Substitutions in a helical minibinder against a C-type lysozyme inhibitor domain

The starting design was an 89-residue minibinder with three helices, lying across a sheet and nearby loops of a C-type lysozyme inhibitor domain-containing protein. Structures and binding effects here are all computed, and none was measured.

Target sequence: MARLVAFIAVLLTLTSYTAFADTHYKCVLTHSIQRPDGDDSAEVLNKDARVTDAGNTFTVSPDGMKTITSPELTDIIGQNNQPMKAGTANHLMYIHVQNSFVIANETEGYIYADCVKIDTK

Starting binder: DEEVIKEFKKLKKIMRKLWRDGNFSLEELFKILKMIKKFMKKLEKKLKKSNDEEEIEELKYMIFVAETWYAMAANFAIEKAKEEAKRNQ

A model of the two together, with the target as the first chain:
Amino acid sequence: MARLVAFIAVLLTLTSYTAFADTHYKCVLTHSIQRPDGDDSAEVLNKDARVTDAGNTFTVSPDGMKTITSPELTDIIGQNNQPMKAGTANHLMYIHVQNSFVIANETEGYIYADCVKIDTK
Amino acid sequence: DEEVIKEFKKLKKIMRKLWRDGNFSLEELFKILKMIKKFMKKLEKKLKKSNDEEEIEELKYMIFVAETWYAMAANFAIEKAKEEAKRNQ
Repeated sequence: MARLVAFIAVLLTLTSYTAFADTHYKCVLTHSIQRPDGDDSAEVLNKDARVTDAGNTFTVSPDGMKTITSPELTDIIGQNNQPMKAGTANHLMYIHVQNSFVIANETEGYIYADCVKIDTK
Repeated sequence: DEEVIKEFKKLKKIMRKLWRDGNFSLEELFKILKMIKKFMKKLEKKLKKSNDEEEIEELKYMIFVAETWYAMAANFAIEKAKEEAKRNQ
């Protein structure tokens, strides 16, 4: 009886422990334009842009006012078994790769990079 | 390196066509994935050998972009495979 109760308590503790909060980041937001003839351009829009990673989705705040949430992302195994996640919505591709979050179409990209974990309290 | 830049521009055109046309078969998507993977391996080898900071930054940029192209093409392949699985039910 005591060992069965202990196993149940451990299982409940594990479920509480594995219920995790989102991860919050401060990132450098860059707007990138790709041109067919090779002169790509980039402009830093915000050095303090925010991203919340919920695991299978992410939410970005480019300006601290509005937010954009990704669709549910699919796991992808990349070069050298590098894990990536991607999904499409509204003619945009949402990508989580390495320590970067990307929202892009074929010519433009909004890249949240150089992300550092923050404590939102 | 002119050859690397030419190959990068070629992949860029393929990805733009993939986005705009959307009529790529699974076989074609797997060929595109293989092309991107091979290109990234070439870039990684050059990156390991480089001591020029400007070249290192350019290679890192191209690798990052190629990683995003890989993710895009892989996502298109997964969606195409799901579509074909539904037709065969």

On binder helix 1, K12 formed a salt bridge with target D40, R16 lay against target P36 and E106, and W19 covered the area around target M93. Helix 2 reached target Q79 and N80. Helix 3 ran along the target's strands, with binder F64 on S100, V102 and I111, and binder M72, N75 and F76 around M93. Each step altered the best design so far, called the parent.

Step 1 changed F to V at position 8, M to G at 40, F to K at 64 and E to V at 67, and the predicted interaction was greatly weakened. Binder K64 found a salt bridge with target D114 but gave up the ring's contacts with S100, V102 and I111, probably a poor trade on a largely nonpolar patch. Binder G40 lost target Q79, and V67 exchanged a hydrogen bond to target Q98 for contact with V97.

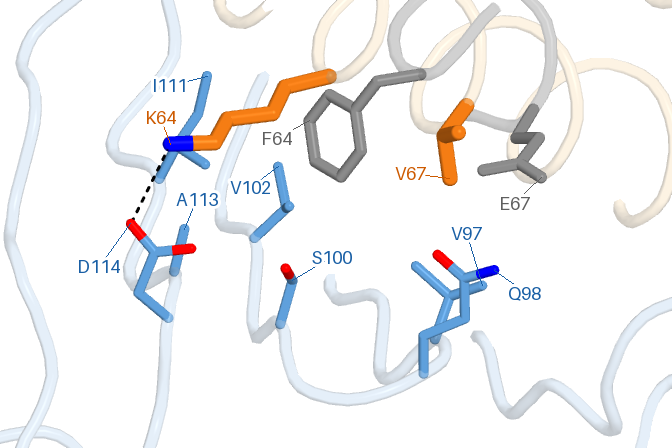
F to K at 64 and E to V at 67 near target V97, Q98, V102 and D114, with old side chains gray, new ones orange and target residues blue. The close-ups each come from a single predicted structure, whose polar contacts are dashed; some don't hold up in repeat predictions, and the text doesn't count them.

Step 2, with F to K at position 8, K to R at 9, F to D at 64 and I to Y at 78, gave a weaker predicted binder than the parent. Binder K8 gained a salt bridge to target D40 and Y78 added target I76, but the short, charged D64 only grazed target I111 and A113. Uncovering that patch may have outweighed the gains.

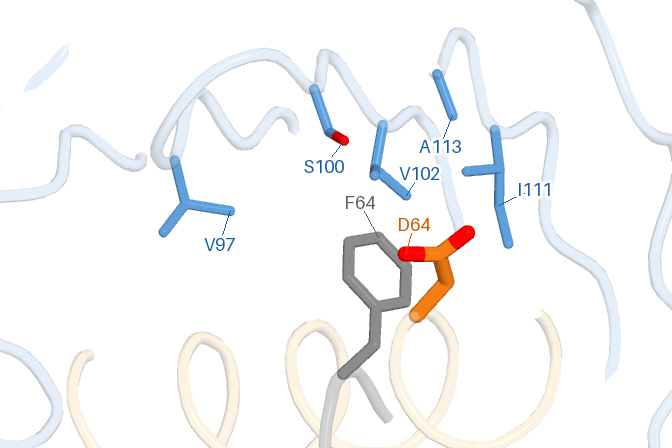
F to D at 64 beside target S100, V102 and I111.

Step 3 tested R to K at position 16 and Y to L at 61, and the model underperformed the parent badly. It could not be placed reliably on the target. Leucine cannot make the hydrogen bond from binder Y61 to target D40, and lysine lacks the broad, flat tip of arginine, so either loss could have mattered.

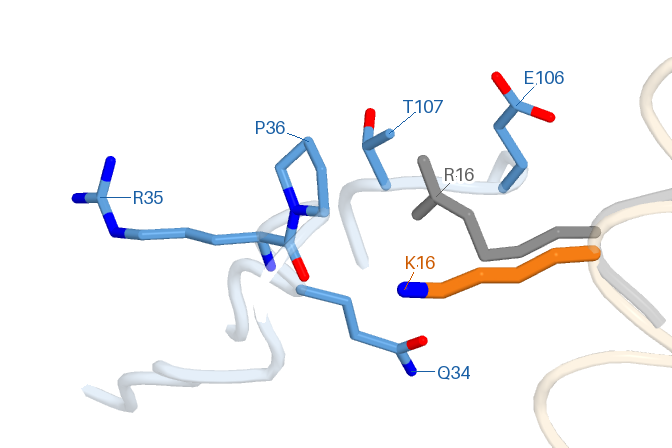
R to K at 16 beside target P36 and E106.

Following W to L at position 19 and N to Y at 75 in step 4, the binder was predicted to bind more tightly. Binder L19 kept target M93 and E106 while releasing H91, L92 and N105. Binder Y75 retained the asparagine's contacts with target A86 and M93 and added T74, G87 and T88. A flat ring plausibly suits this surface, where small residues leave room, though the two substitutions were not separated. This became the parent.

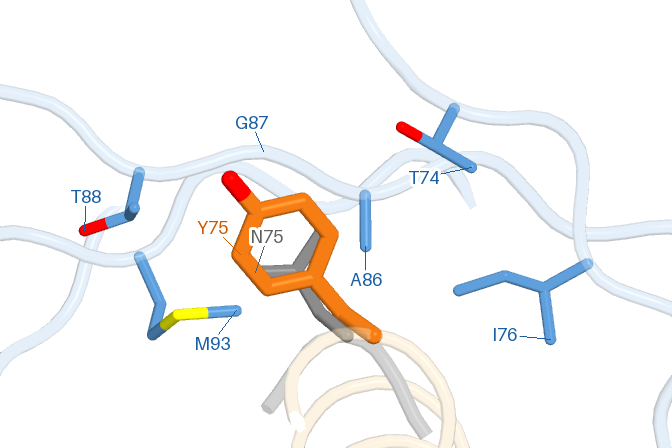
N to Y at 75 over target T74, A86, G87, T88 and M93.

Step 5 made K to E at position 12 and R to N at 16, and predicted binding was far worse than the parent's. No dependable arrangement emerged. Glutamate would put a negative charge where binder K12 had paired with target D40, inviting repulsion, while asparagine may be too short to span target P36 and E106.

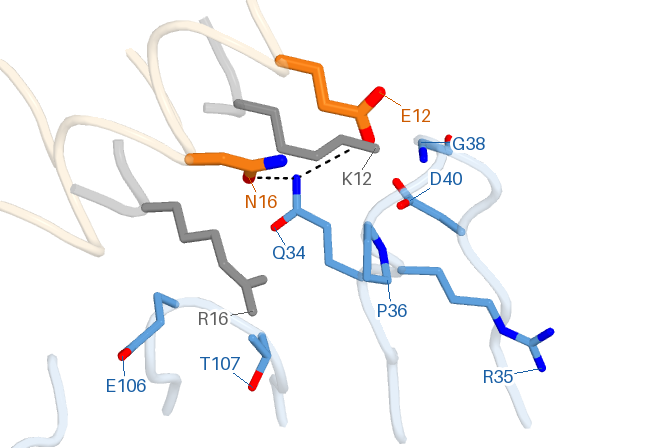
K to E at 12 and R to N at 16 near target R35, P36, D40 and E106.

In step 6, the variant with K to D at position 12, L to N at 19, Y to L at 61 and Y to M at 75 engaged the target much less strongly in the model. Its placement was also uncertain. Both binder partners of target D40, K12 and Y61, had been replaced, a plausible cause among several.

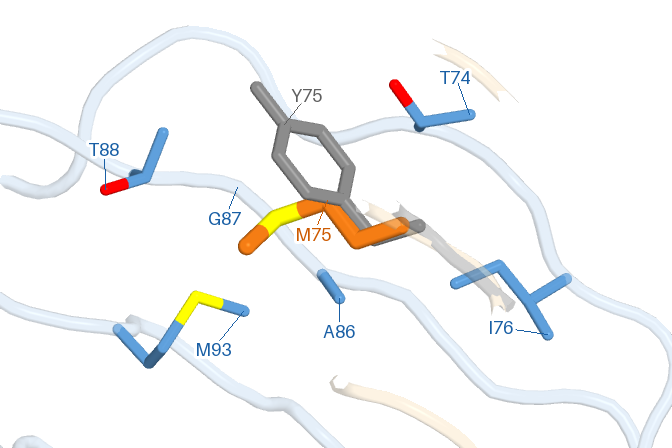
Y to M at 75, overlaid on the parent's pose, near target A86, T88 and M93.

Step 7 introduced V to M at position 65 and W to Y at 69, and the predicted interaction was strengthened. Both binder positions only brushed target Q34 before and after, and binder K9 picked up target P36. These small shifts do not readily explain the gain. Both substitutions were carried forward.

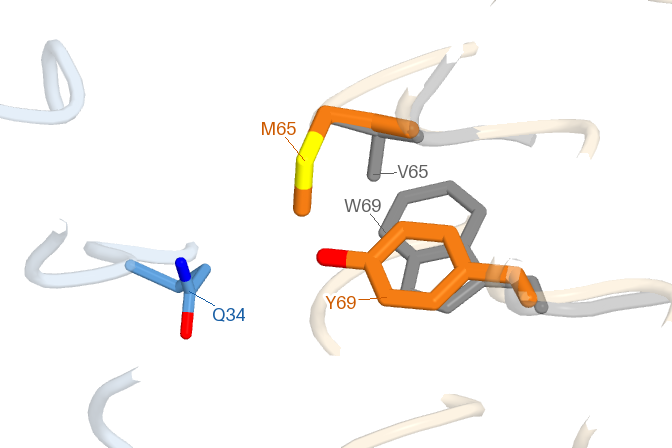
W to Y at 69 and V to M at 65 beside target Q34.

The step 8 variant, L to Y at position 19 and F to W at 64, was a much weaker binder by prediction. Binder Y19 hydrogen bonded to the backbone of target H91 but left M93, and binder W64 hydrogen bonded to target S100 but left V97. Helix 1 also lost some contact with target R35 and P36. The larger side chains may have disturbed the fit.

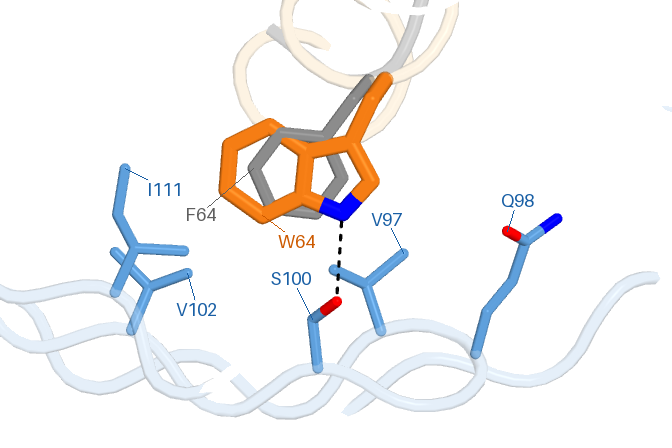
F to W at 64 among target V97, S100, V102 and I111.

Step 9 assessed K to R at position 12 and Y to M at 75, and the computed result fell far below the parent. Binder R12 kept the salt bridge to target D40 and the hydrogen bond to the R35 backbone, but lost P36 and the G38 backbone. Lysine's compact tip may fit that loop better. Binder M75 also lost target M93, so the cause remained ambiguous.

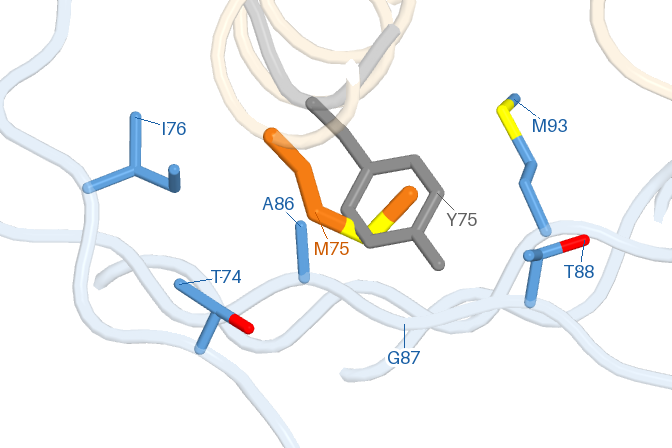
Y to M at 75 near target T74, A86, T88 and M93.

After step 10 changed K to L at position 9, M to F at 40, Y to Q at 75 and F to L at 76, the binder was expected to bind about as tightly as the parent. Binder Q75 hydrogen bonded to target T74 and still covered A86, G87 and M93, while L76 lost M93. Binder L9 shifted to target D37 and F40 stayed on Q79. New hydrogen bonds from binder E44 to target N80 and binder E79 to target T88 may have offset the losses. The parent was retained.

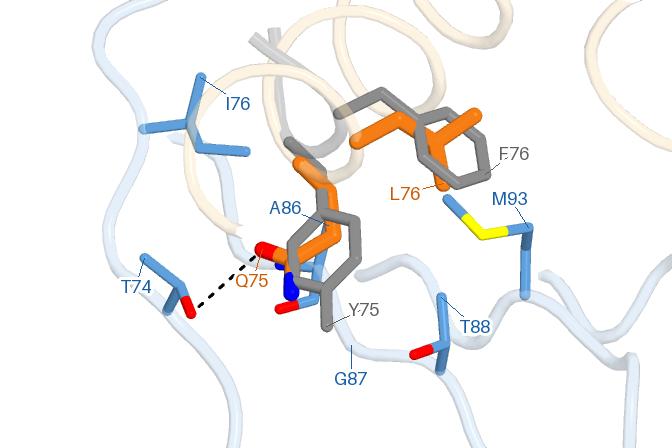
Y to Q at 75 and F to L at 76 near target T74, T88 and M93.

Against the parent, step 11, R to Q at position 16 and F to E at 64, was predicted to bind far worse. Binder Q16 preserved the contacts with target P36 and E106 but lost a hydrogen bond to the Q34 backbone. Binder E64 made no lasting contact, again suggesting that the patch around target V102 suits a charge poorly.

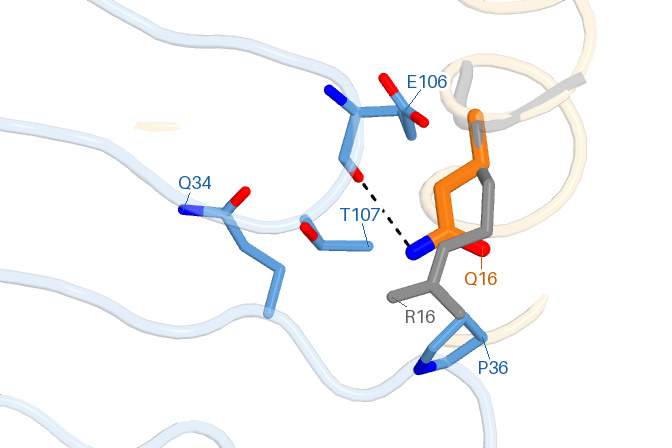
R to Q at 16 beside target Q34, P36 and E106.

With K to H at position 41 and Y to I at 70, the step 12 model engaged the target about as strongly as the parent did. Binder H41 gained a hydrogen bond to target Q79, while binder I70 kept target M84 and lost G78. The changes may have balanced out, and neither was kept.

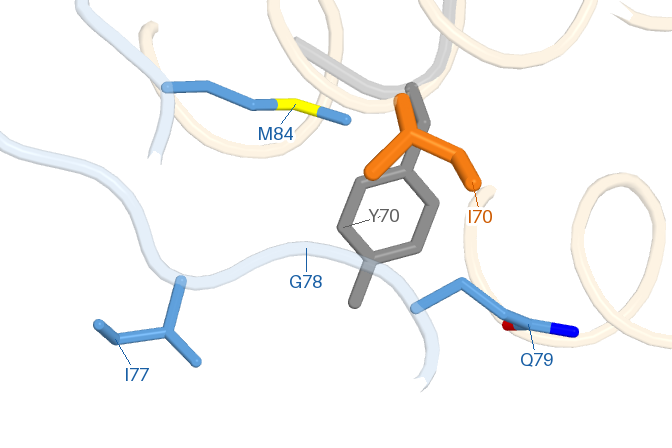
Y to I at 70 near target G78 and M84.

In step 13, with R to N at position 20, E to L at 44, Y to Q at 75 and F to H at 76, the predicted interaction was greatly weakened. Binder N20 and L44 made little or no contact. Binder Q75 and H76 reached target T88 but both lost M93, and binder K12 lost its hold on target R35 and P36. Glutamine at 75 had been tolerated in step 10, so the combination probably mattered.

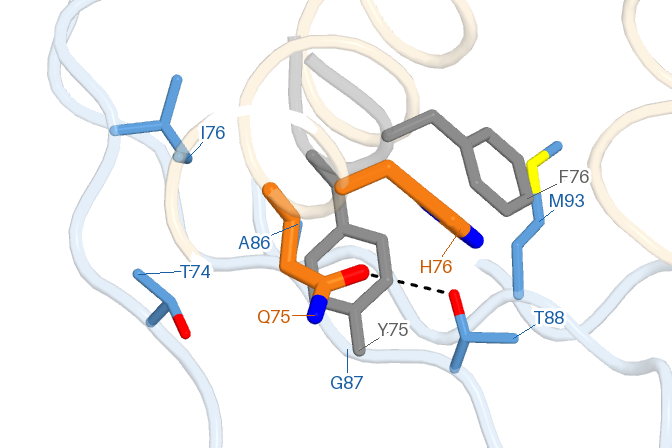
Y to Q at 75 and F to H at 76 near target A86, T88 and M93.

Step 14, with K to L at position 9, K to S at 13, A to W at 71 and Y to T at 75, yielded a far weaker predicted binder. The model settled on no trustworthy position. Tryptophan may not fit where the small binder A71 met target M84, although the salt bridge from binder K13 to target D37 and the ring at 75 were also removed.

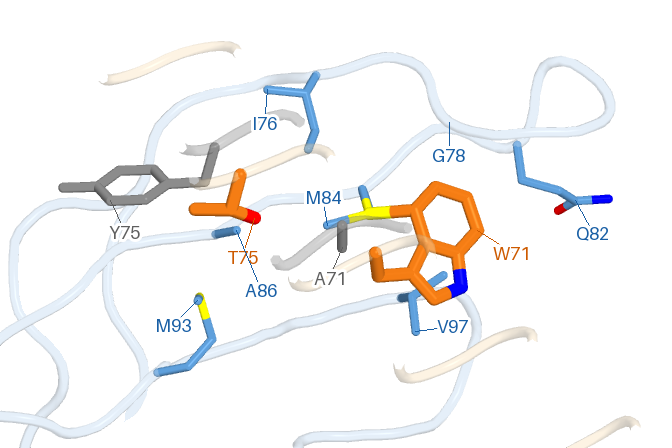
Y to T at 75 and A to W at 71 near target M84, A86 and M93.

Step 15 tried M to L at position 40 and Y to H at 75, and the variant underperformed the parent in the prediction. Binder L40 loosened its contact with target Q79. Binder H75 hydrogen bonded to target T74 and T88 but lost M93, which suggests that polar contacts did not replace the nonpolar coverage.

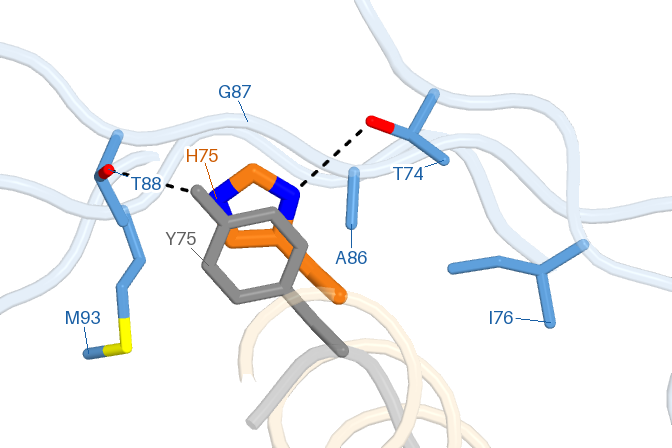
Y to H at 75 beside target T74, T88 and M93.

Following M to L at position 40, K to A at 48, E to N at 67 and Y to F at 70 in step 16, tighter binding was predicted. Binder N67 kept the hydrogen bond to target Q98, added one to Q82 and touched M84. An amide both donates and accepts hydrogen bonds, which plausibly suits a site between glutamines. Binder F70 kept target G78 but left M84, while L40 and A48 made little or no contact. All four entered the new parent, with no individual effect isolated. The presence of L40 here points toward H75 as the problem in step 15.

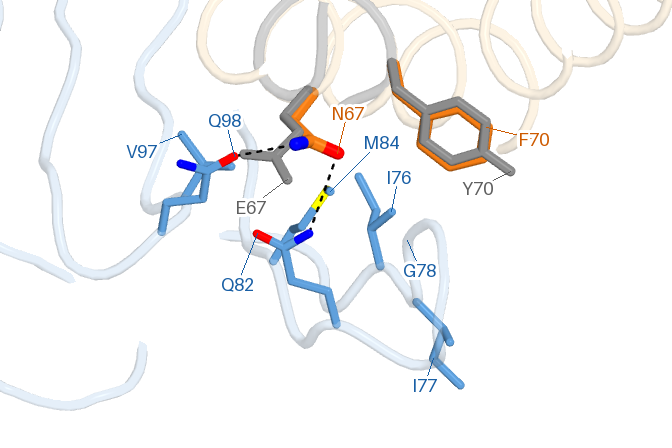
E to N at 67 and Y to F at 70 near target G78, Q82, M84 and Q98.

Step 17 combined K to R at position 12, R to P at 20, K to R at 41 and F to L at 64, and modelled binding was far worse. Binder R12 again lost target P36 and G38, and binder L64 only skimmed the patch phenylalanine had covered. Binder R41 remained marginal, and proline may have distorted helix 1.

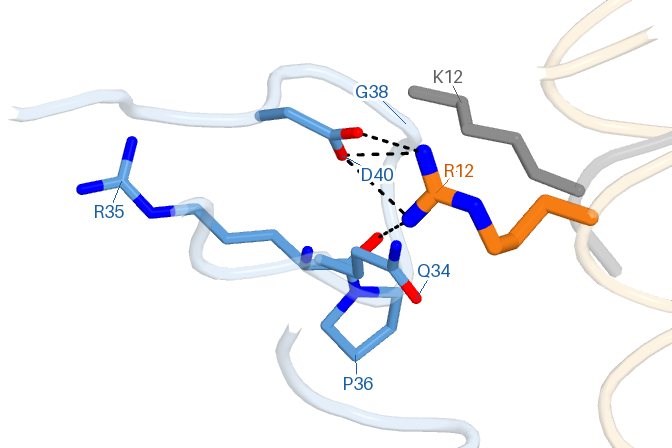
K to R at 12 beside target R35, P36, G38 and D40.

In step 18, the variant with K to E at position 13 and I to R at 63 was computed to engage the target less strongly. Binder E13 lost the salt bridge to target D37, and binder K9 and K12 slipped off target P36, consistent with repulsion from an acidic loop. Binder R63 found no stable partner.

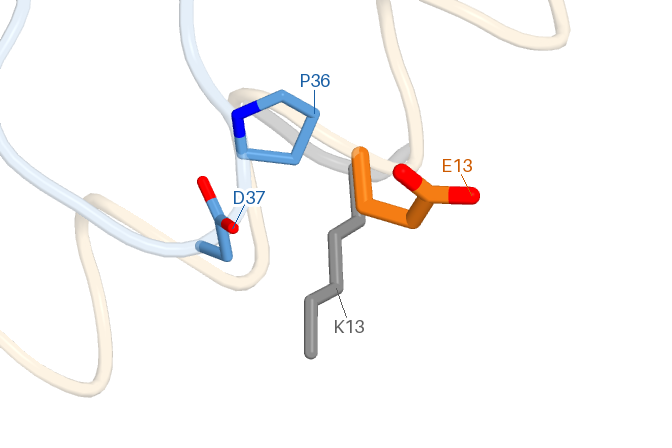
K to E at 13 beside target P36 and D37.

Step 19 made K to V at position 12 and N to Y at 67, and the predicted interaction was greatly weakened. Binder V12, short and uncharged, lost the salt bridge and backbone hydrogen bonds to the target loop. Binder Y67 still touched target Q82 and Q98 but no longer hydrogen bonded to them. Either loss could account for the drop.

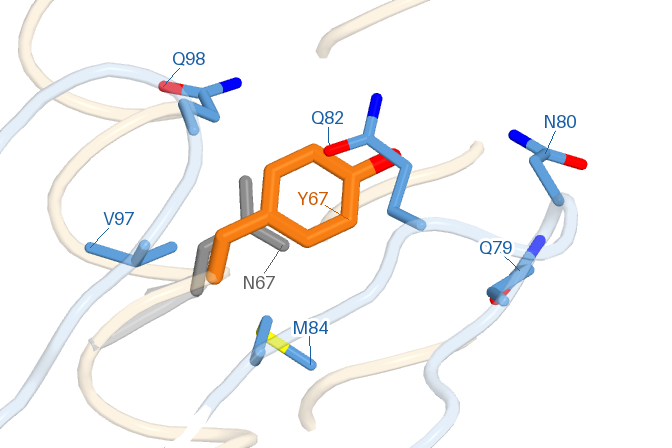
N to Y at 67 near target Q82, M84 and Q98.

The best design was the one from step 16, which also carried the substitutions of steps 4 and 7. It was predicted to bind far better than the start, with a confidently modelled interface.

Final binder: DEEVIKEFKKLKKIMRKLLRDGNFSLEELFKILKMIKKFLKKLEKKLAKSNDEEEIEELKYMIFMANTYFAMAAYFAIEKAKEEAKRNQ

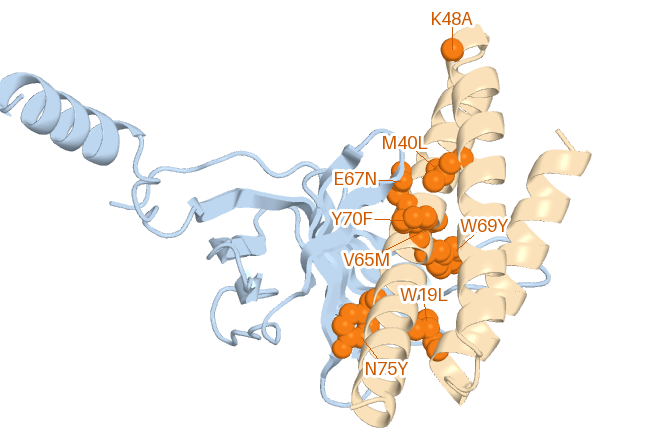
The final complex, with the target pale blue, the binder pale orange and side chains that differ from the start as orange spheres.

Substitutions always came in groups, so the preferences at single positions are inferences. Along the target loop from Q34 to D40, the predictions favor basic residues on helix 1: K12 for target D40 and the loop backbone, K13 for target D37, and R16 bridging target Q34 and E106. Binder Y61 added a hydrogen bond to target D40. Every variant replacing binder K12, R16 or Y61 fared much worse, even those that preserved the charge.

On the target's strands, the predictions favor phenylalanine at binder position 64 over V102 and I111, and a small amide at 67 between Q82 and Q98. They favor a small residue at 71 against target M84, and coverage of target M93 by binder L19, M72, Y75 and F76, with glutamine at 75 tolerated in one combination. They disfavor acidic residues at 12 or 13, a charge or a change of size at 64, and new hydrogen bonds gained at the cost of nonpolar contact with target M93.